Engineer: What is the target, and where does the binder sit?

Analyst: It is an exopolyphosphatase from Enterobacteriaceae, possibly a single domain of it. The binder, a 66-residue helical miniprotein, lies against a largely nonpolar surface of strands and helices with charged residues around it. All the structures here, and every gain, loss or tie, come from computation rather than measurement.

Engineer: The target sequence is MPIHDKSPRPQEFAAVDLGSNSFHMVIARVVDGAMQIIGRLKQRVHLADGLGPDNMLSEEAMTRGLNCLSLFAERLQGFSPASVCIVGTHTLRQALNATDFLKRAEKVIPYPIEIISGNEEARLIFMGVEHTQPEKRSQTGY

The starting binder is MDDDDDDDIRDILIIVGALFELIVRPFKRRIKEEEEEEEEEEEAMEEMIKKIAEMIKQAFEDLMRE

In silico complex, binder last:
């Protein structure tokens, strides 16, 4: 009868940016209104270096990306899809064979990857920034 | 010099924005149906968003330091 083992469980959230140079994952835990960064994985995949003049990702670049996603998938074991957000940005938007990369990624990491528009990218940036005020405590602590 | 510096900042901002959306989404679900107690629900939602914004600000600062 482990009734008191049911104290509020911390929620863990993962955000992943599949960028032109690096793939970066950050994992945050939220407990009692506080947030703690509990994991950061970043690899210089150099995805854009694998984009040829025909806007096709090379096999070599895809392999680098997929290997990185495999590491992310290991760290994300047990996460609900509702707690994971994976976005692809400029290079994946530009790649004509990005769909091939996404199809292969489905076999490696069991979370959706959304290649977002420039407008959606800007919206995510503004969403984060709009609610941050870097000087709130500096007014009182400085 | 490392041309990655601008990418790192943009990357962190995208990540922070995505974390914010992940955390806020459950609290915004009630919008379509709740008219009668809208003001109390709106105040509670504003308080929760403010708490989340404080958490996100701290996460952003932590990510920029590391």
């Amino acid at each position: 009868m482990p009734i008191h083992d049911k104290s509020p469980r911390p929620q863990e959230f993962a955000a992943v940016d599949l960028g032109s140079n690096s793939f970066h994952m950050v994992i945050a835990r939220v407990v009692d209104g506080a947030m703690q960064i509990i994991g950061r994985l970043k690899q210089r995949v150099h995805l854009a270096d694998g984009l040829g003049p025909d806007n096709m990702l090379s096999e070599e670049a895809m392999t680098r990306g997929l290997n990185c996603l495999s590491l992310f998938a290991e760290r994300l074991q047990g996460f609900s899809p509702a707690s994971v957000c994976i976005v692809g940005t400029h290079t994946l938007r530009q790649a004509l064979n990005a769909t091939d990369f996404l199809k292969r990624a489905e076999k490696v990491i069991p979370y959706p990857i959304e290649i977002i528009s420039g407008n959606e990218e800007a919206r995510l940036i503004f969403m984060g920034v709009e609610h941050t005020q870097p000087e709130k405590r500096s007014q009182t602590g400085y | 010099m490392d041309d990655d510096d601008d990418d790192d900042i943009r990357d962190i901002l995208i990540i922070v924005g995505a974390l914010f959306e992940l955390i806020v989404r459950p609290f915004k679900r009630r919008i379509k149906e709740e008219e009668e107690e809208e003001e109390e629900e709106e105040e509670a939602m504003e308080e929760m968003i403010k708490k989340i914004a404080e958490m996100i600000k701290q996460a952003f600062e932590d990510l920029m330091r590391e």

Each mutant is compared with the parent sequence, meaning the best design so far. What does D2N do, at the start of the binder's first helix?

Analyst: It scores level with the parent sequence. D2 forms a salt bridge with target R44, while the uncharged asparagine finds no lasting partner. That bridge appears dispensable, so D2 stays.

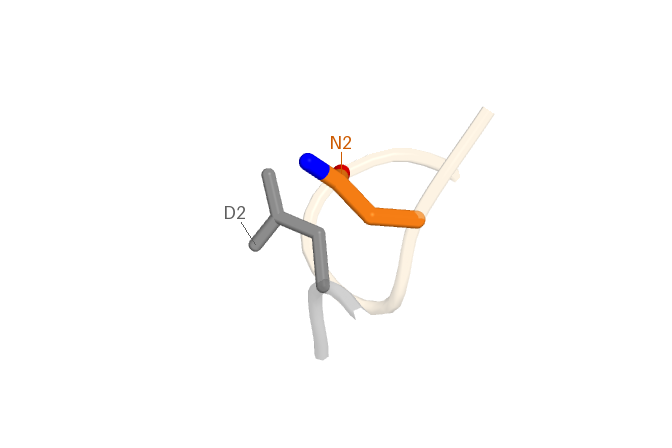
D2N, with no target residue near enough to draw; close-ups show old side chains in gray, new ones in orange and target residues in blue. In every panel, a dashed line is a polar contact in that particular model; a bond that most other predictions lack is treated as absent in the text.

Engineer: And F20Y, further along that helix?

Analyst: The predicted effect is negative. Both rings rest against target M127 and H131, and the tyrosine hydroxyl adds a hydrogen bond to H131. Binder I23 also reaches target V30. These added contacts don't explain the drop, and F20 stays.

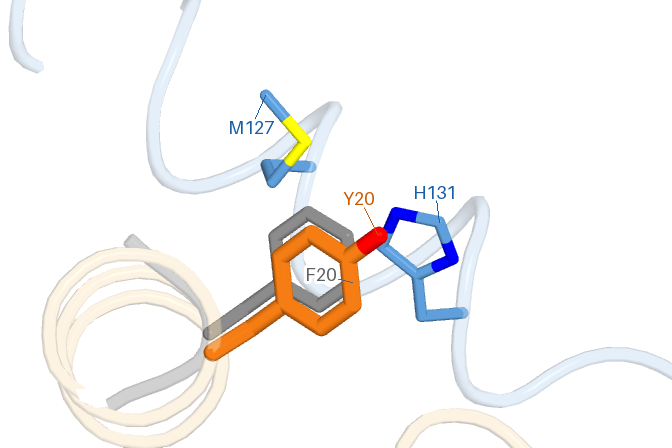
F20Y beside target M127 and H131.

Engineer: What about I14Y, also in the first helix?

Analyst: That mutant scores far below the parent sequence. I14 fits among target D17, E121 and I125, but with tyrosine the binder has no reliable predicted placement. A long, rigid ring is probably too much for the space that the compact isoleucine occupies.

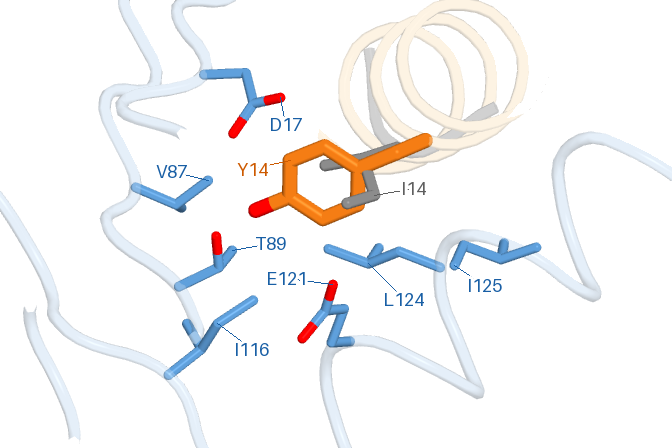
I14Y among target D17, V87, T89, E121, L124 and I125.

Engineer: How does A59S fare, in the second helix?

Analyst: It is expected to reduce affinity. A59 only grazes target M35 and I37, and the serine mutant's position on the target is uncertain. A hydroxyl may be poorly suited to those nonpolar neighbors.

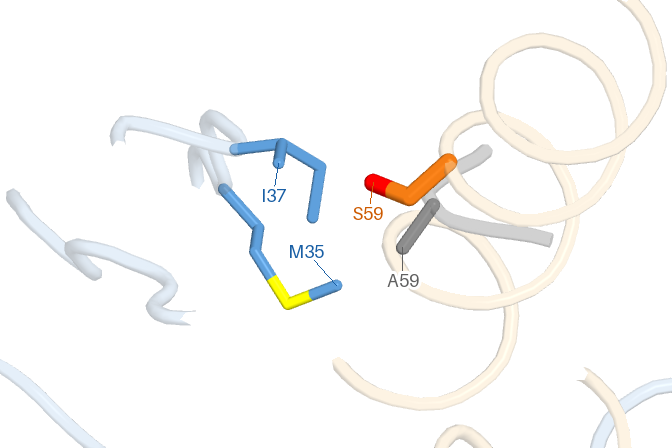
A59S near target M35 and I37.

Engineer: What happens with P26H, in the first helix?

Analyst: The predicted effect is positive, and this mutant becomes the parent sequence. The proline has no consistent contact, whereas histidine lies against target Q11 and F13. Binder F27 also comes to touch target V30. The gain may come from the added packing, from removing a proline that interrupts helical hydrogen bonding, or both.

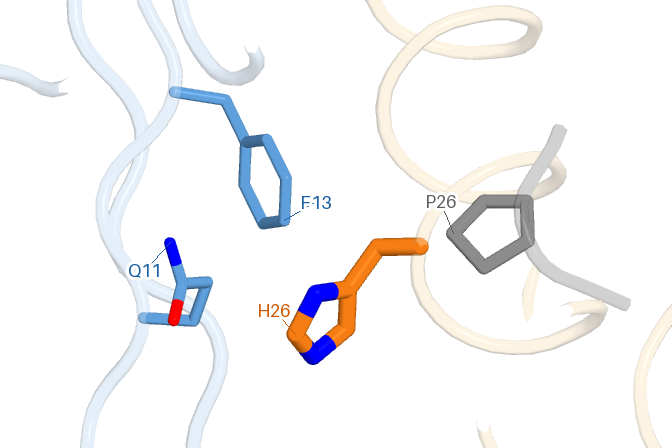
P26H with target Q11 and F13.

Engineer: With H26 in place, what does A18M do?

Analyst: The predicted effect is neutral. Alanine touches target C85, and the longer methionine extends to target A15, V87 and L124 as well. There is evidently room for it in the model, but filling that room brings no clear gain here, so the substitution is not kept.

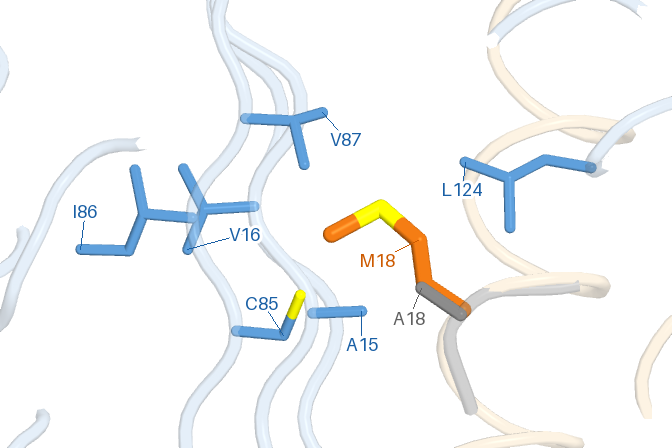
A18M among target A15, V16, C85, V87 and L124.

Engineer: And F27Y, next to the new histidine?

Analyst: No change in affinity is expected. Either ring leans on target V30, and the hydroxyl picks up no partner. F27 remains.

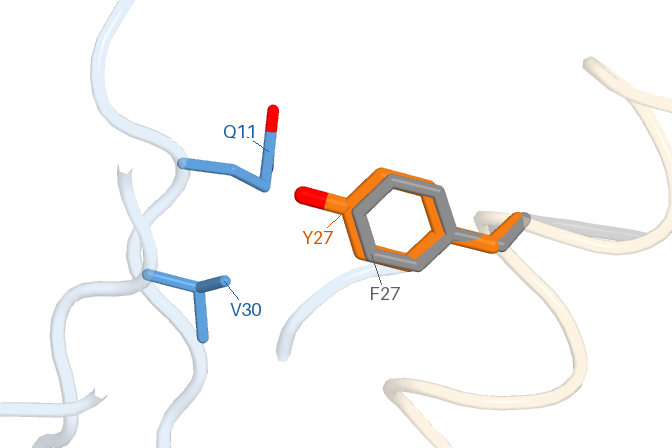
F27Y near target Q11 and V30.

Engineer: K51E reverses a charge in the second helix. What follows?

Analyst: The mutant scores about the same as the parent sequence. Neither lysine nor glutamate holds a contact with the target, which probably explains the indifference. K51 stays.

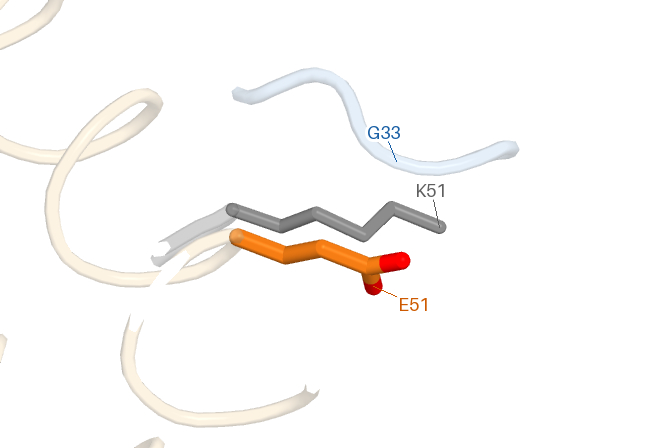
K51E near target G33.

Engineer: What about E66I, at the binder's C-terminus?

Analyst: Its predicted effect is neutral. The glutamate's salt bridge to target R40 disappears, and isoleucine puts nothing in its place. An ion pair at a flexible chain end may be worth little. E66 is retained.

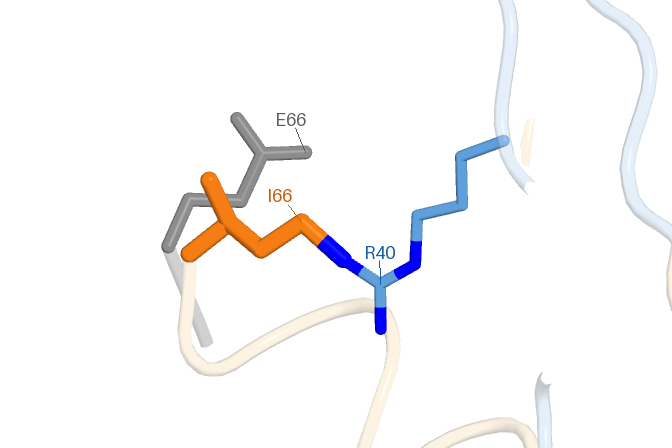
E66I beside target R40.

Engineer: How does F20Y behave now that the parent sequence carries H26?

Analyst: This time it scores level with the parent sequence. Tyrosine again keeps the packing on target M127 and H131 and hydrogen-bonds to H131, while binder D11 loses touch with target D17. The contacts don't explain why the penalty disappears. The extra hydrogen bond gives no advantage in either background, so F20 stays.

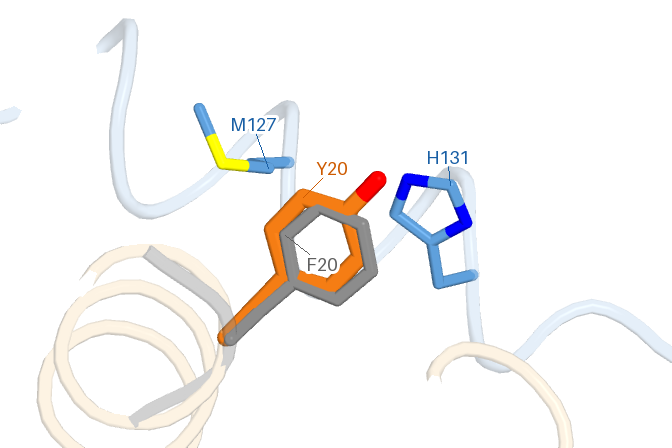
F20Y in the H26 background, with target M127 and H131.

Engineer: What does A18M/I23L/D62Q do, spanning both helices?

Analyst: It is expected to enhance affinity, and all three substitutions carry forward. M18 extends from target C85 to A15, V16, V87 and L124. Position 23 keeps target F13 and exchanges V30 for M35. Where D62 has no stable partner, Q62 lies along target Q36 and I37 and hydrogen-bonds to the backbone of M35 and I37. Binder Q58 also bonds to the M35 backbone, while binder D11 loses target D17 and H24.

A glutamine amide can both donate and accept hydrogen bonds, which suits an exposed strand backbone. Still, no single substitution can take the credit, and A18M alone is neutral.

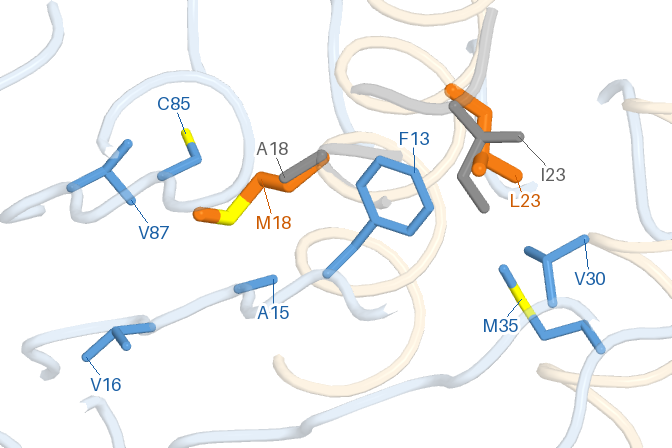
A18M and I23L with target F13, A15, V16, V30, M35, C85 and V87.

Engineer: On that parent sequence, what about D4S, near the N-terminus?

Analyst: Predicted affinity is essentially unchanged. The salt bridge from D4 to target R44 gives way to a faint touch from serine. As with D2N, pairing with R44 seems optional. D4 remains.

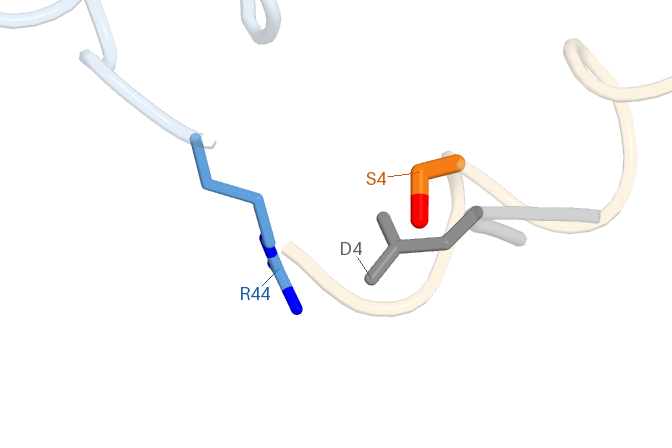
D4S beside target R44.

Engineer: And I15V/M18L/L22A, all in the first helix?

Analyst: This mutant scores below the parent sequence. V15 keeps target A15 but loses V16 and V26. L18 keeps target A15, V87 and L124 but loses V16 and C85. A22 only brushes target F13 and C85, where leucine rests on both and on S83.

The second helix gains packing on target M35, I37 and T132, but binder Q58 and Q62 lose their bonds to the M35 backbone. The shorter side chains probably underfill the interface, though their individual shares are unknown.

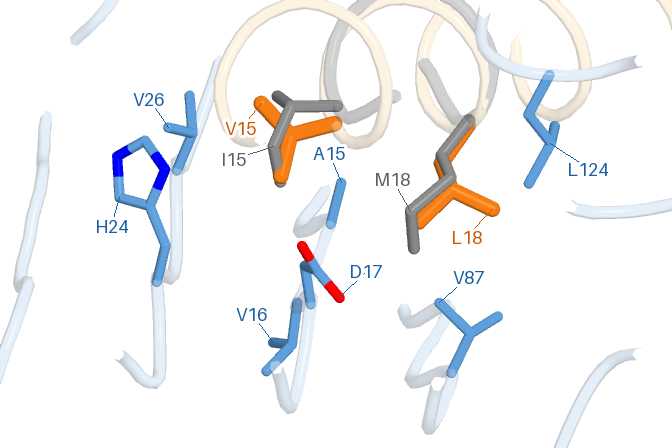
M18L and I15V with target A15, V16, D17, H24, V26, V87 and L124.

Engineer: How about L13F/F20L/L22Y, in the same helix?

Analyst: The predicted effect is negative. Binder F13 keeps leucine's partners, target I125, G128 and V129, and L20 stays against target M127 and H131. Y22 retains target F13 but loses S83 and C85. Nearby, binder L19 loses target A15 and A28, and binder L23 loses target F13.

New polar contacts from binder D4 and D8 to target N21 and R44, respectively, do not rescue the mutant. The tyrosine may disturb the packing on the strands, but it isn't tested alone.

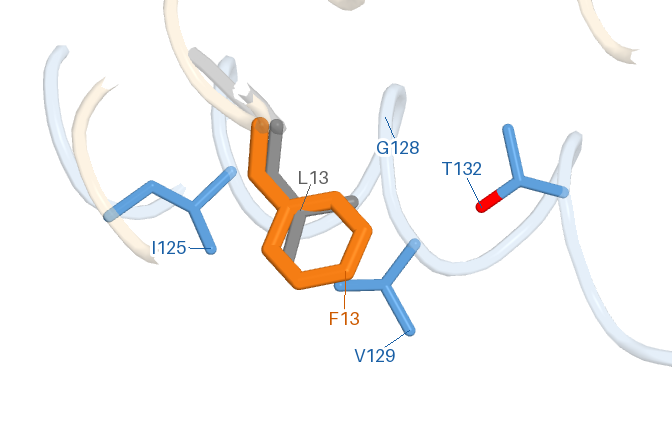
L13F beside target I125, G128, V129 and T132.

Engineer: Back at position 59, what does A59M do?

Analyst: A reduction in affinity is expected. Methionine adds target I37 to alanine's contact with M35, and the first helix gains contacts at target D17 and H24. However, binder Q58 and Q62 lose their hydrogen bonds to the M35 backbone, and binder L19 loses target A28. The bulk may push the helix off that strand. Together with A59S, this suggests that the position needs something both small and nonpolar.

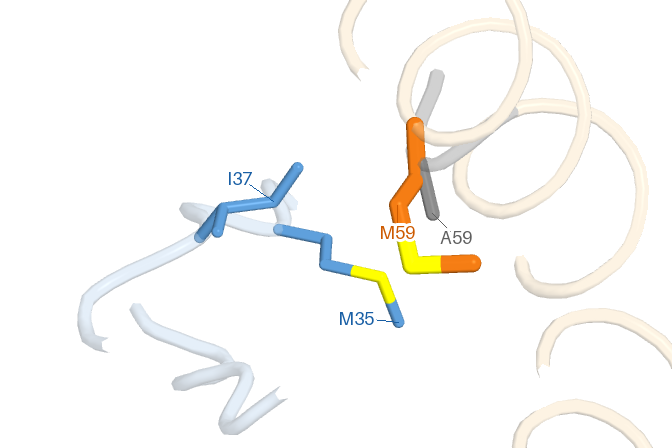
A59M against target M35 and I37.

Engineer: What is the effect of R10I, early in the first helix?

Analyst: The mutant scores on a par with the parent sequence. Isoleucine preserves arginine's packing on target I125 but gives up the salt bridge to E121, while binder D11 regains its hydrogen bond to target H24. Either the bridge matters little or the changes offset each other. R10 stays.

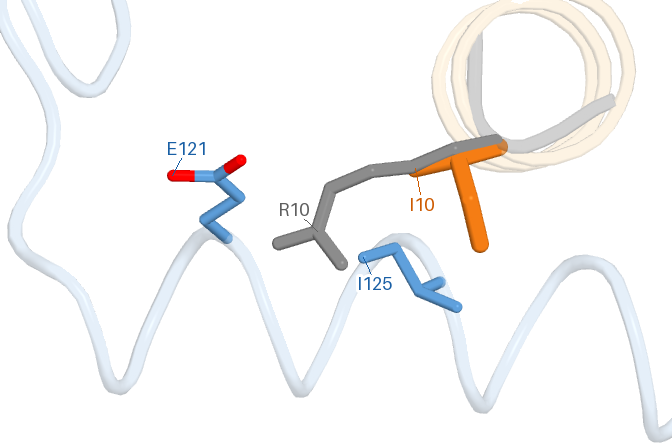
R10I with target E121 and I125.

Engineer: And A53S, in the second helix?

Analyst: It scores above the parent sequence and is kept. Alanine only skims target H131, whereas serine sits against it and forms a hydrogen bond. Binder L19 also gains contact with target F13. A short hydroxyl side chain plausibly suits this spot because it reaches the histidine with little added bulk.

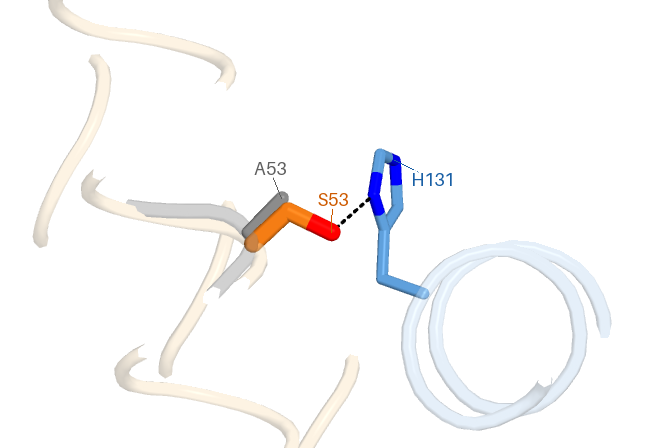
A53S beside target H131.

Engineer: Which design comes out best overall?

Analyst: The one carrying A18M/I23L/P26H/A53S/D62Q. It scores far above the starting binder, and its interface is predicted with confidence. Its sequence is MDDDDDDDIRDILIIVGMLFELLVRHFKRRIKEEEEEEEEEEEAMEEMIKKISEMIKQAFEQLMRE

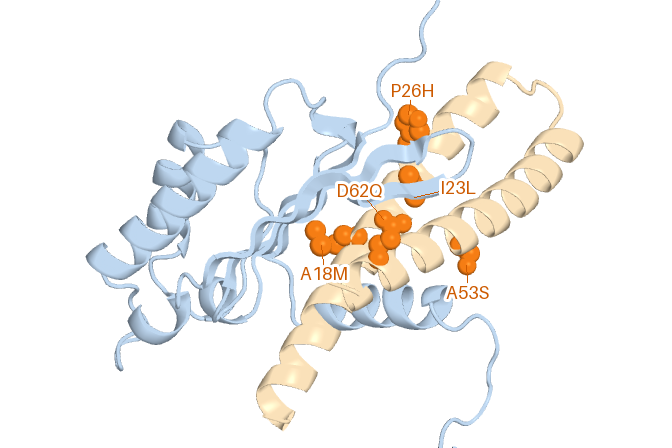
The whole final complex, with the target pale blue, the binder pale orange and side chains that differ from the start as orange spheres.

Engineer: So what does this target want from a binder?

Analyst: The predictions favor a closely fitted nonpolar face on the first helix. Binder I15, M18, L19, L22 and L23 cover the target's strands around F13, A15, V26 and C85. Binder L13, I14 and F20 meet the helix bearing target L124, I125, M127 and H131. Histidine is preferred to proline at binder position 26, beside target F13.

On the second helix, they favor a small hydroxyl at 53 for target H131, and alanine at 59, with binder M55 and L63 supplying nonpolar packing. Binder Q58 and Q62 hydrogen-bond to the strand backbone around target M35, although Q62, like M18 and L23, shows a benefit only in combination.

They disfavor tyrosine at binder position 14, serine or methionine at 59, shortening 15, 18 and 22 together, and the L13F/F20L/L22Y combination. Tyrosine at 20 offers no predicted gain. The salt bridges from binder positions 2, 4, 10 and 66 can each go with little predicted cost, so nonpolar fit and well-placed hydrogen bonds appear to deserve priority.